Side-chain swaps in a nanobody against a Thioclava HPt domain

Target, an HPt domain-containing protein from Thioclava sp. SK-1 (possibly one domain of it): MRCEETVRIDSDRIVALYSQMGQHAAERLMSKAIEDLAVQMVAVDVAIREGRQEAFGRAIDTLIPLATQVGMSKLVRIAQDLRAAVAAQDAVARDALLARLVRIGDRSLSEVWGIQDMSL

Starting binder, a 116-residue nanobody: EVQLVESGGGLVQAGGSLRLSCAASGSIANSALVGWYRQAPGKQRVVVASITYFGITFYSNSVKGRFTISRDNAKNTVYLQMNSLKPEDTAVYYCWLLSVSRQRYWGQGTQVTVSS

In silico complex, binder last:
Amino acid sequence: MRCEETVRIDSDRIVALYSQMGQHAAERLMSKAIEDLAVQMVAVDVAIREGRQEAFGRAIDTLIPLATQVGMSKLVRIAQDLRAAVAAQDAVARDALLARLVRIGDRSLSEVWGIQDMSL
Amino acid sequence: EVQLVESGGGLVQAGGSLRLSCAASGSIANSALVGWYRQAPGKQRVVVASITYFGITFYSNSVKGRFTISRDNAKNTVYLQMNSLKPEDTAVYYCWLLSVSRQRYWGQGTQVTVSS
């Protein structure tokens, strides 16, 4: 029985990034993007729980490009849906999508860290 | 501002265990990442383990299966349980925290020495 939603990382985008920039520069960029994603995940969660719409807008608009850069396509889709639910003032959809964002975001970060290899 | 103080380092024989603690002077509950880095003599500081705000853990390949990171937000403390220690684990171990305001904090370091 499968109860866990799988995550998929676009490894072709990650490989393309390494090929374009070289290993050293790509590793620095990926490391910074991963840290920024972790920060924005917290910022989204806090902004929704505290009802801070402008802070939410800044966090989600920062999260989406970061997630795109590192190939987290499922996280991008969930983040876009969450932004739409907030804009529509749909609290039921918002709360469901936030829970999904947190779970998929953490799983996506774990997968990207595994791909990058912590031999840094 | 957060101050981080490590403890639990020392001298241990290969195959032994140590538990490192990192006490924070302020709340770690809203930290984006907390973790441990180590620096062996003459080498760069490298990541050992980290744990996210939501509780997902990461380990470098060299320690996976032997080390366990955990956090106790009520005590503002981060732990690193180190088992099956090897001489190559010899290093200064630093606690590290990244806040939601993107500020980075480092502890002073604690020495771990693993003898053959």
């Amino acid at each position: 029985m499968r109860c866990e939603e799988t995550v998929r990382i676009d490894s072709d985008r990650i490989v393309a990034l390494y090929s374009q920039m070289g290993q050293h520069a790509a590793e620095r960029l990926m490391s910074k993007a991963i840290e920024d994603l972790a920060v924005q995940m917290v910022a989204v969660d806090v902004a929704i729980r505290e009802g801070r719409q402008e802070a939410f807008g800044r966090a989600i608009d920062t999260l989406i490009p970061l997630a795109t850069q590192v190939g987290m396509s499922k996280l991008v889709r969930i983040a876009q849906d969450l932004r739409a639910a907030v804009a529509a003032q749909d609290a039921v959809a918002r709360d469901a999508l936030l829970a999904r964002l947190v779970r998929i975001g953490d799983r996506s970060l774990s997968e990207v860290w595994g791909i990058q290899d912590m031999s840094l | 501002e957060v101050q981080l103080v490590e403890s639990g380092g020392g001298l241990v024989q290969a195959g032994g265990s140590l538990r490192l603690s990192c006490a924070a002077s302020g709340s770690i509950a809203n930290s984006a990442l907390v973790g441990w880095y180590r620096q062996a003599p003459g080498k760069q500081r490298v990541v050992v383990a980290s744990i996210t705000y939501f509780g997902i853990t990461f380990y470098s390949n060299s320690v996976k299966g032997r080390f366990t990171i955990s956090r106790d937000n009520a005590k503002n403390t981060v732990y690193l349980q180190m088992n099956s220690l090897k001489p190559e684990d010899t290093a200064v171990y630093y606690c590290w925290l990244l806040s939601v305001s993107r500020q980075r904090y480092w502890g002073q370091g604690t020495q771990v020495t693993v003898s053959s």

The site lay on the target's helices, with one stretch running from Glu35 to Val46 and another from Val102 to Met118. It mixed acidic side chains (Glu35, Asp36, Asp45, Asp106, Asp117) with nonpolar ones (Ala38, Val39, Met41, Val42, Val102, Trp113), and all three of the nanobody's CDR loops reached it. Numbering is sequential along each chain, not by an antibody scheme.

Every structure and binding outcome here was computed, and none was measured. Each round changed the parent sequence, meaning the best binder up to that point, and was judged against it.

Round 1 paired F54Y with L98F. The binder's Phe54, in CDR2, lay against target Met41, Asp45, Val102 and Asp106, while Leu98, in CDR3, rested on target Glu35 and Val39. Predicted affinity was far lower, and no reliable binding arrangement emerged. Both swaps added bulk, so crowding is plausible, but neither could be blamed individually.

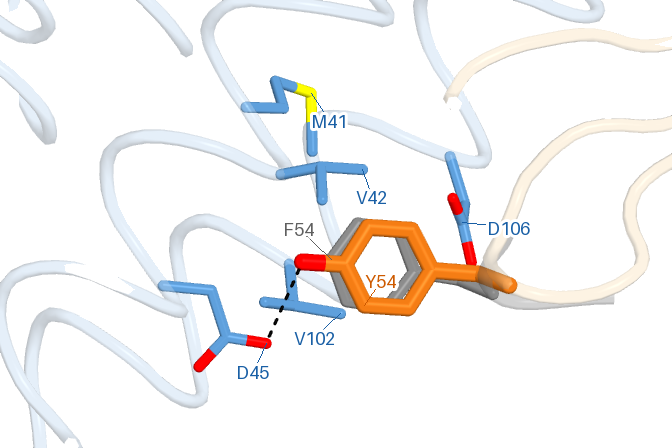
F54Y near target Met41, Val42, Asp45, Val102 and Asp106, with the old side chain gray, the new one orange and target residues blue. Here and below, any dashes link polar atoms that lie close in one sampled model; the text follows the consensus of the predictions, so the two can differ.

Round 2 made I56T in CDR2, where isoleucine leaned on target Asp106. The swap was expected to help, and it entered the parent sequence. Thr56 kept that contact and added a hydrogen bond to Asp106, while binder Thr52 settled against the same aspartate and Trp96 against target Glu35. Threonine keeps isoleucine's branched shape but carries a hydroxyl, probably a better neighbor for a carboxylate.

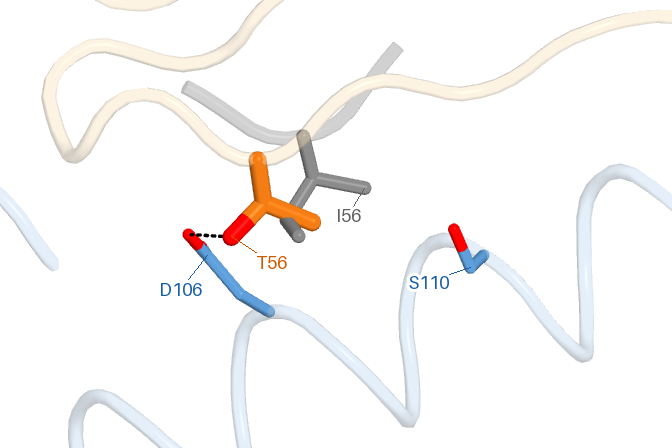
I56T beside target Asp106 and Ser110.

Round 3 tried L98R, replacing the leucine that covered target Glu35 and Val39. It was predicted to diminish binding sharply. Arg98 formed salt bridges with target Glu35 and Asp36, but neither it nor binder Arg102 now lay against Val39. Exposed ion pairs apparently could not pay for the lost nonpolar packing.

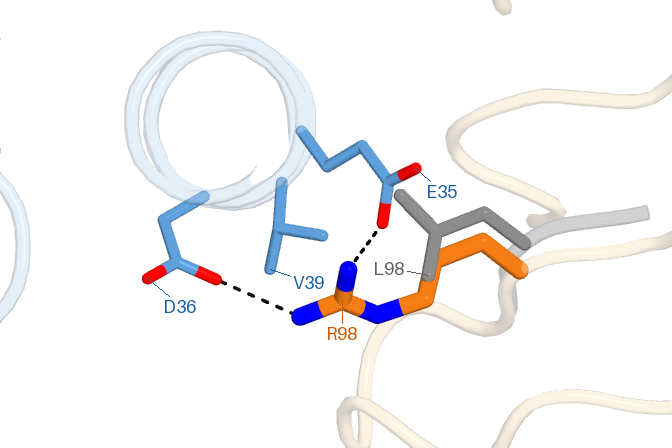
L98R with target Glu35, Asp36 and Val39.

Round 4 combined A32N in CDR1 with S50M in CDR2. Ala32 sat on target Val39, and Ser50 only grazed target Trp113. The pair scored below the parent sequence. Asn32 still met Val39 and Met50 reached Trp113, but binder Val100 lost target Val42. A polar amide may have suited the valine poorly, though the two effects were not separated.

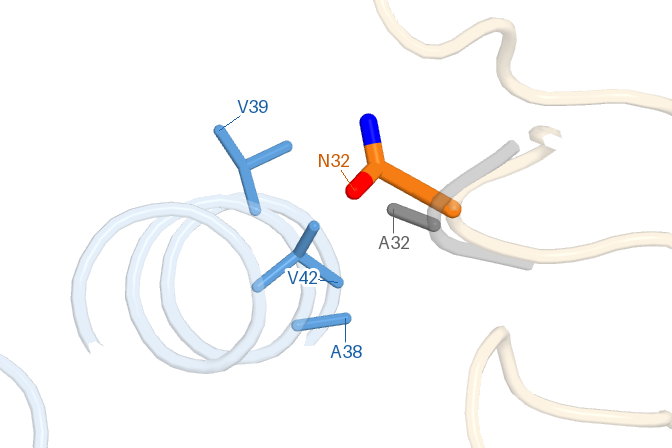
A32N near target Ala38, Val39 and Val42.

Round 5 brought L33Y together with F54T. Leu33, in CDR1, touched target Ala38, and Phe54 spanned target Met41, Val42, Asp45, Val102 and Asp106. These swaps were predicted to destabilize the complex greatly. The binder shifted, and its Asn61 lost a backbone hydrogen bond to target Asp117. Tyr33 reached Ala38 and Trp113, but Thr54 offered only a hydrogen bond to Asp106. Losing the broad ring or crowding position 33 could each have contributed.

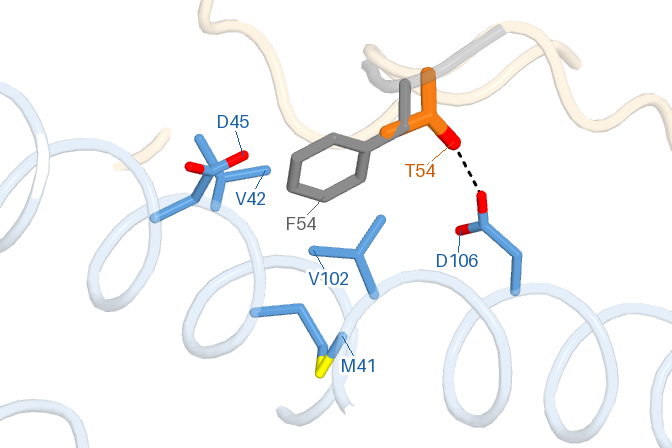
F54T facing target Met41, Val42, Asp45, Val102 and Asp106.

In round 6, L33P replaced the leucine resting on target Ala38. The variant scored far below the parent sequence. Pro33 met target Trp113 instead as the binder moved, and binder Phe58 lost Trp113 while Asn61 lost its backbone bond to Asp117. Proline is short and constrains the backbone, so it may have seated the loop differently.

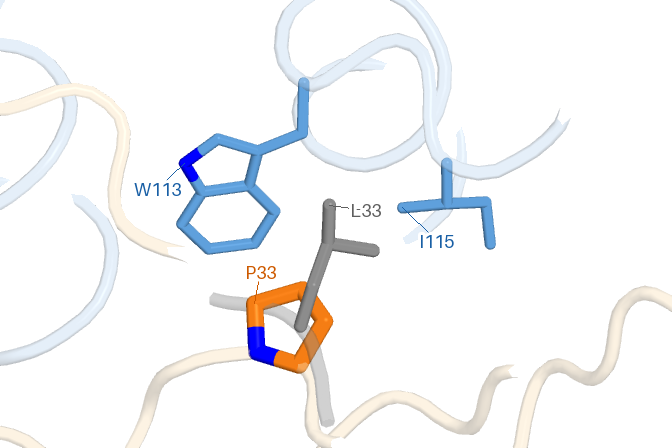
L33P near target Trp113 and Ile115, with the old binder laid onto the new pose.

Round 7 tested T56V, at the threonine hydrogen-bonded to target Asp106. Predicted affinity was lower. Val56 still touched the aspartate but could not bond to it, and binder Phe58 lost target Ser110. Because valine is nearly threonine's shape, this pointed to the hydroxyl, more than smaller size, as the source of the earlier gain.

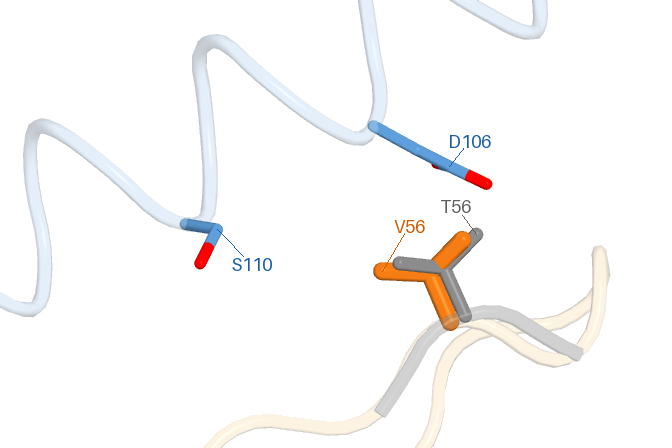
T56V next to target Asp106 and Ser110.

Round 8 put L98M at the contact with target Glu35 and Val39. It was expected to hurt. Met98 touched the same two residues, so the contacts did not explain the decline; a flexible, unbranched chain may simply have fitted less snugly.

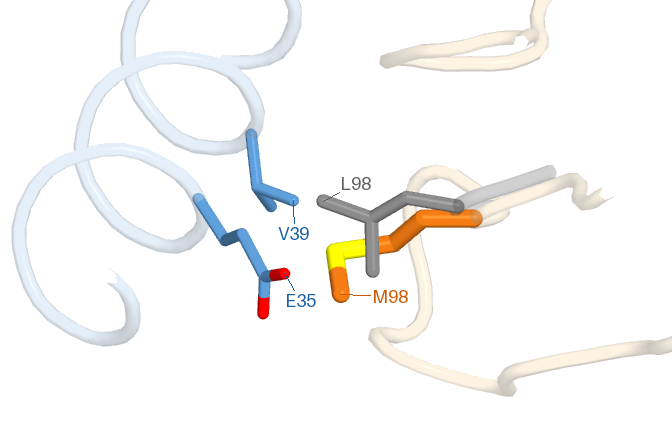
L98M against target Glu35 and Val39.

Round 9 made R104I in CDR3. The arginine formed a salt bridge with target Glu35 but also lay near the target's positively charged Lys32. The swap was predicted to boost binding and was carried forward. Ile104 only brushed Glu35, and binder Trp96 lost its contact there. Relief from charge repulsion probably outweighed the salt bridge.

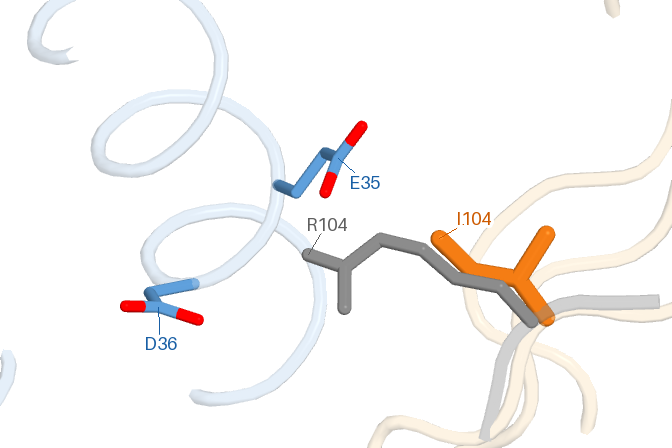
R104I near target Glu35 and Asp36.

Round 10 joined S50Q and F58M in CDR2. Ser50 hardly reached target Trp113, whereas Phe58 lay against it. Predicted affinity was higher, and both swaps joined the parent sequence. Gln50 hydrogen-bonded to Trp113, and Met58 covered both Trp113 and Ser110. Binder Val47 also gained Trp113, and Leu33 gained target Glu35. A closer fit around the tryptophan seemed likely, though the credit belonged to the pair.

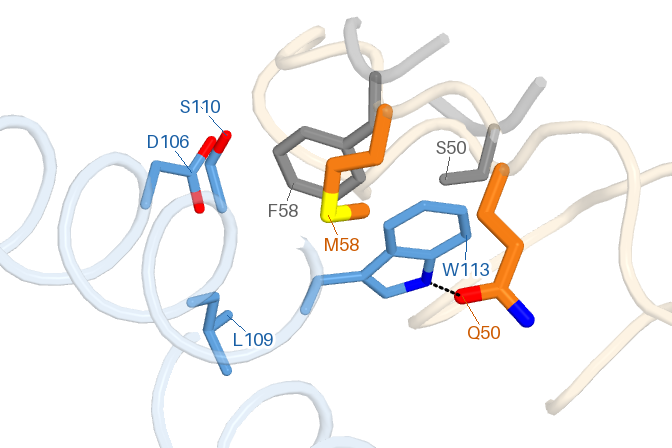
F58M and S50Q with target Asp106, Leu109, Ser110 and Trp113.

Round 11 tried Y59L, at a CDR2 tyrosine that skimmed target Trp113. Predicted affinity was essentially unchanged, and the parent sequence stayed. Leu59 was just as peripheral, suggesting that this side chain contributed little.

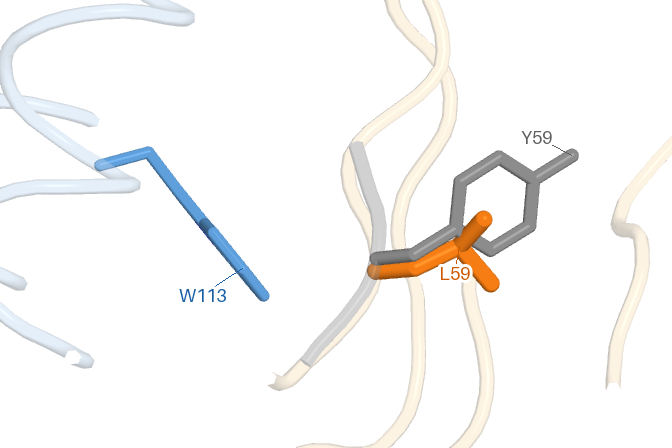
Y59L near target Trp113.

Round 12 introduced T52K in CDR2, where threonine both touched and hydrogen-bonded to target Asp106. It was predicted to destabilize the complex severely, and no dependable pose was found. Lysine complements aspartate in charge, but its long chain probably had no room where a short hydroxyl already reached.

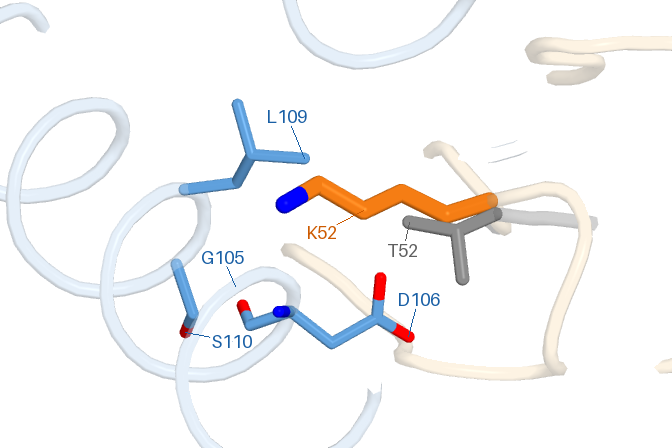
T52K laid onto the earlier design's pose, near target Gly105, Asp106, Leu109 and Ser110.

Round 13 made F54I, exchanging the ring that stretched across target Met41, Val42, Asp45, Val102 and Asp106. This scored below the parent sequence. Ile54 held only Val102 and Asp106. Binder Tyr53 gained a hydrogen bond to Asp45, while Gln50 traded its bond to Trp113 for packing. Being nonpolar was apparently not enough without the reach to bridge both helical stretches.

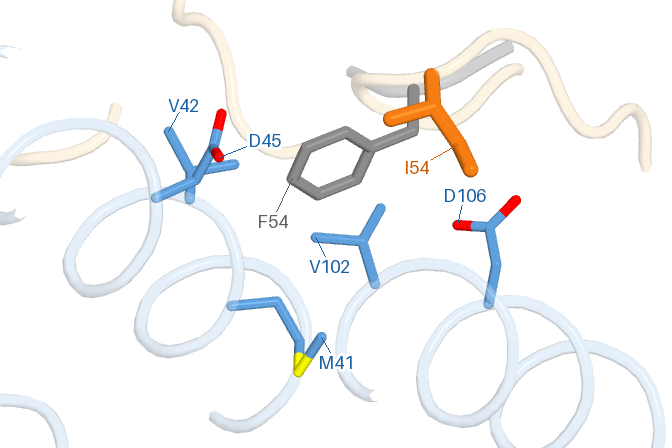
F54I among target Met41, Val42, Asp45, Val102 and Asp106.

Round 14 coupled Y53F with M58S, both in CDR2. Tyr53 rested on target Val42, and Met58 on target Ser110 and Trp113. Together they were predicted to diminish binding. Phe53 kept Val42, and Ser58 hydrogen-bonded to Ser110 while still touching Trp113. Serine may have covered the tryptophan less well, but the missing tyrosine hydroxyl could also have mattered.

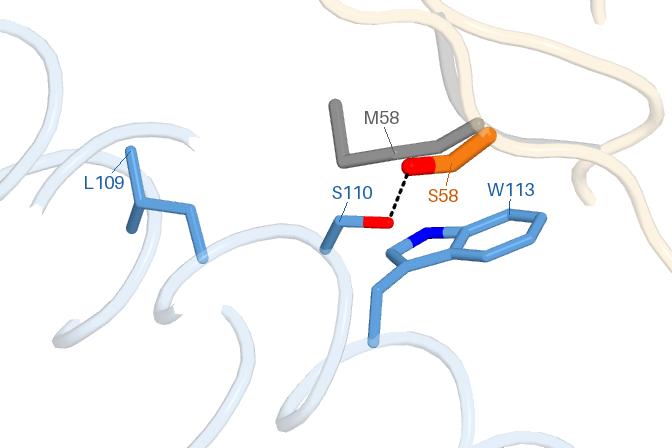
M58S beside target Leu109, Ser110 and Trp113.

Round 15 combined T56N and L98Y, changing the threonine bonded to target Asp106 and the leucine on target Glu35 and Val39. Predicted affinity was much lower. Asn56 hydrogen-bonded to the Asp106 backbone and to Ser110, and Tyr98 kept leucine's contacts while bonding to target Asp36. Binder Thr52, however, no longer packed against Asp106. The extra hydrogen bonds may have come at the cost of fit at either position.

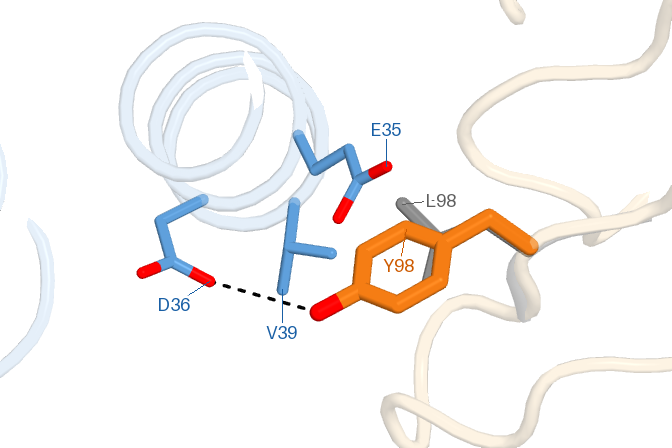
L98Y with target Glu35, Asp36 and Val39.

Round 16 paired Q50V with Y59L. Gln50 hydrogen-bonded to target Trp113, which Tyr59 scarcely met. The variant scored about level with the parent sequence and was not adopted. Val50 lay against Trp113, Leu59 remained marginal, and binder Met58 gained target Leu109. Since Y59L alone had been neutral, nonpolar packing seemed able to replace the glutamine's hydrogen bond.

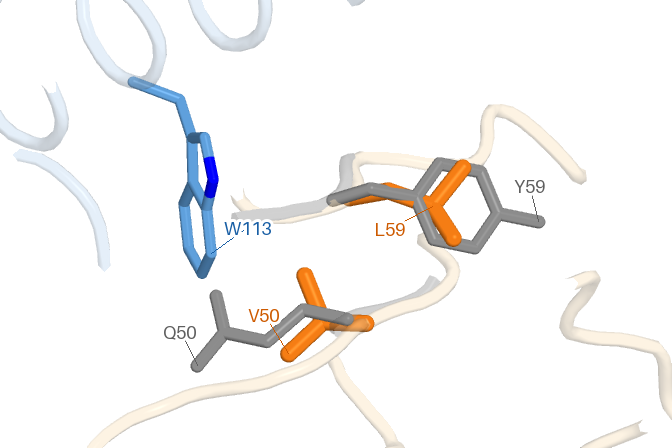
Q50V and Y59L around target Trp113.

Round 17 tested Y59F with L98Y. Tyr59 lay at the fringe of target Trp113, and Leu98 on target Glu35 and Val39. The combination was expected to hurt. Phe59 only grazed Trp113 and Asp117, and Tyr98 kept both of leucine's partners, so the contacts gave no clear cause. Position 98 was the likelier source, given its earlier sensitivity and the tolerance at 59.

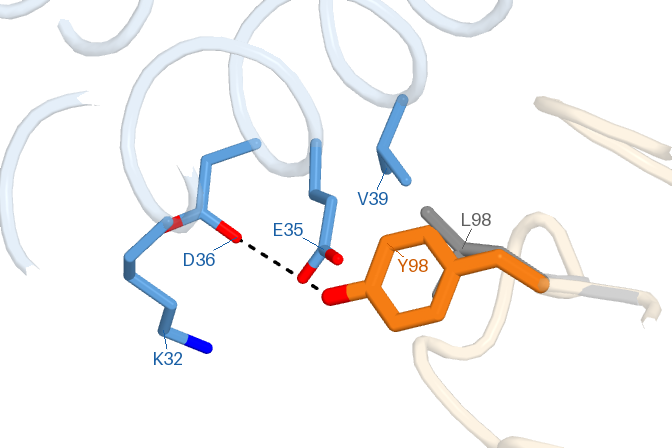
L98Y near target Lys32, Glu35, Asp36 and Val39.

Round 18 made L33K, at the leucine touching target Glu35 and Ala38. A large drop in affinity was predicted. Lys33 found no stable partner despite the nearby glutamate. Binder Gln50 lost its bond to Trp113 and Phe54 lost Val42, although Tyr53 gained Asp45. Leucine's compact nonpolar shape probably helped seat the neighboring loop as well.

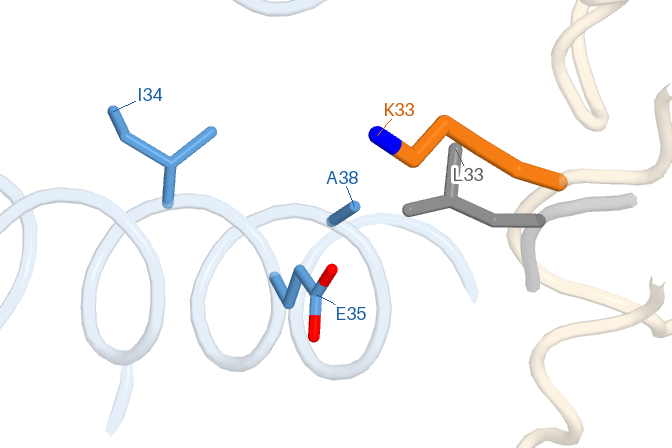
L33K near target Ile34, Glu35 and Ala38.

Round 19 tried A32Y, where alanine nestled against target Ala38 and Val39. It scored far below the parent sequence. Tyr32 touched Ala38, Val42 and Leu109 and hydrogen-bonded to Asp106, but the binder shifted, pulling its Leu33 off Glu35 and Ala38 and its Val47 off Trp113. The ring seemed to act as a wedge where only a small side chain fitted.

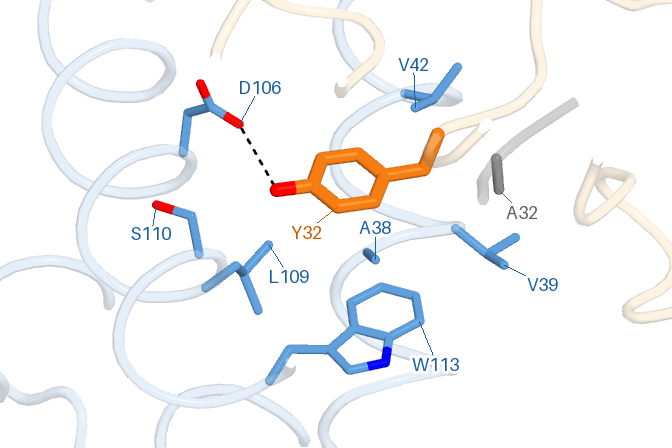
A32Y with target Ala38, Val39, Val42, Asp106, Leu109, Ser110 and Trp113.

The best design was the one from round 10, carrying S50Q, I56T, F58M and R104I. Its predicted affinity was far higher than the starting binder's, and its interface was modelled with confidence.

Final sequence: EVQLVESGGGLVQAGGSLRLSCAASGSIANSALVGWYRQAPGKQRVVVAQITYFGTTMYSNSVKGRFTISRDNAKNTVYLQMNSLKPEDTAVYYCWLLSVSRQIYWGQGTQVTVSS

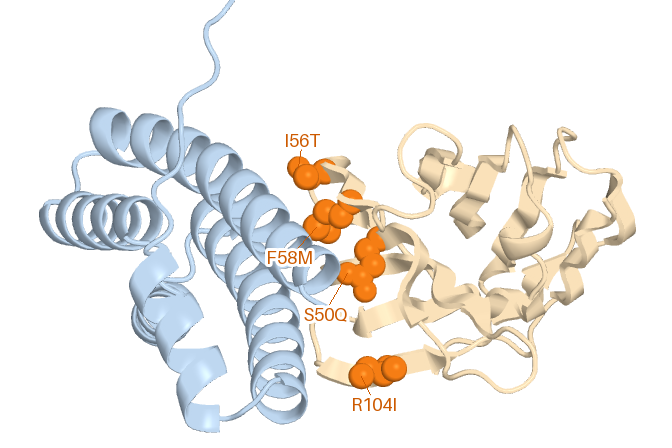
The final complex, with the target pale blue, the binder pale orange and side chains that differ from the start as orange spheres.

For this target, the predictions favor a close fit built around CDR2. That means phenylalanine at binder position 54, bridging target Met41, Val42 and Val102, and short hydroxyl-bearing threonines at 52 and 56 for target Asp106. Around target Trp113, they favor Met58 together with glutamine or valine at 50, while 59 appears tolerant. The surface at target Glu35, Ala38 and Val39 is best met by a small alanine at 32 and leucines at 33 and 98, with an uncharged isoleucine at 104 in place of the arginine near target Lys32. Binder Tyr53 and Val100 on target Val42, and Asn61 on target Asp117, complete the modelled interface, though none was varied alone.

The predictions argue against a bulky ring at 32, proline at 33, a smaller residue at 54 and any of the tested replacements for Leu98. They also argue against adding positive charge at 33, 52 or 98 just because the site is acidic, since new salt bridges and hydrogen bonds did not make up for lost packing.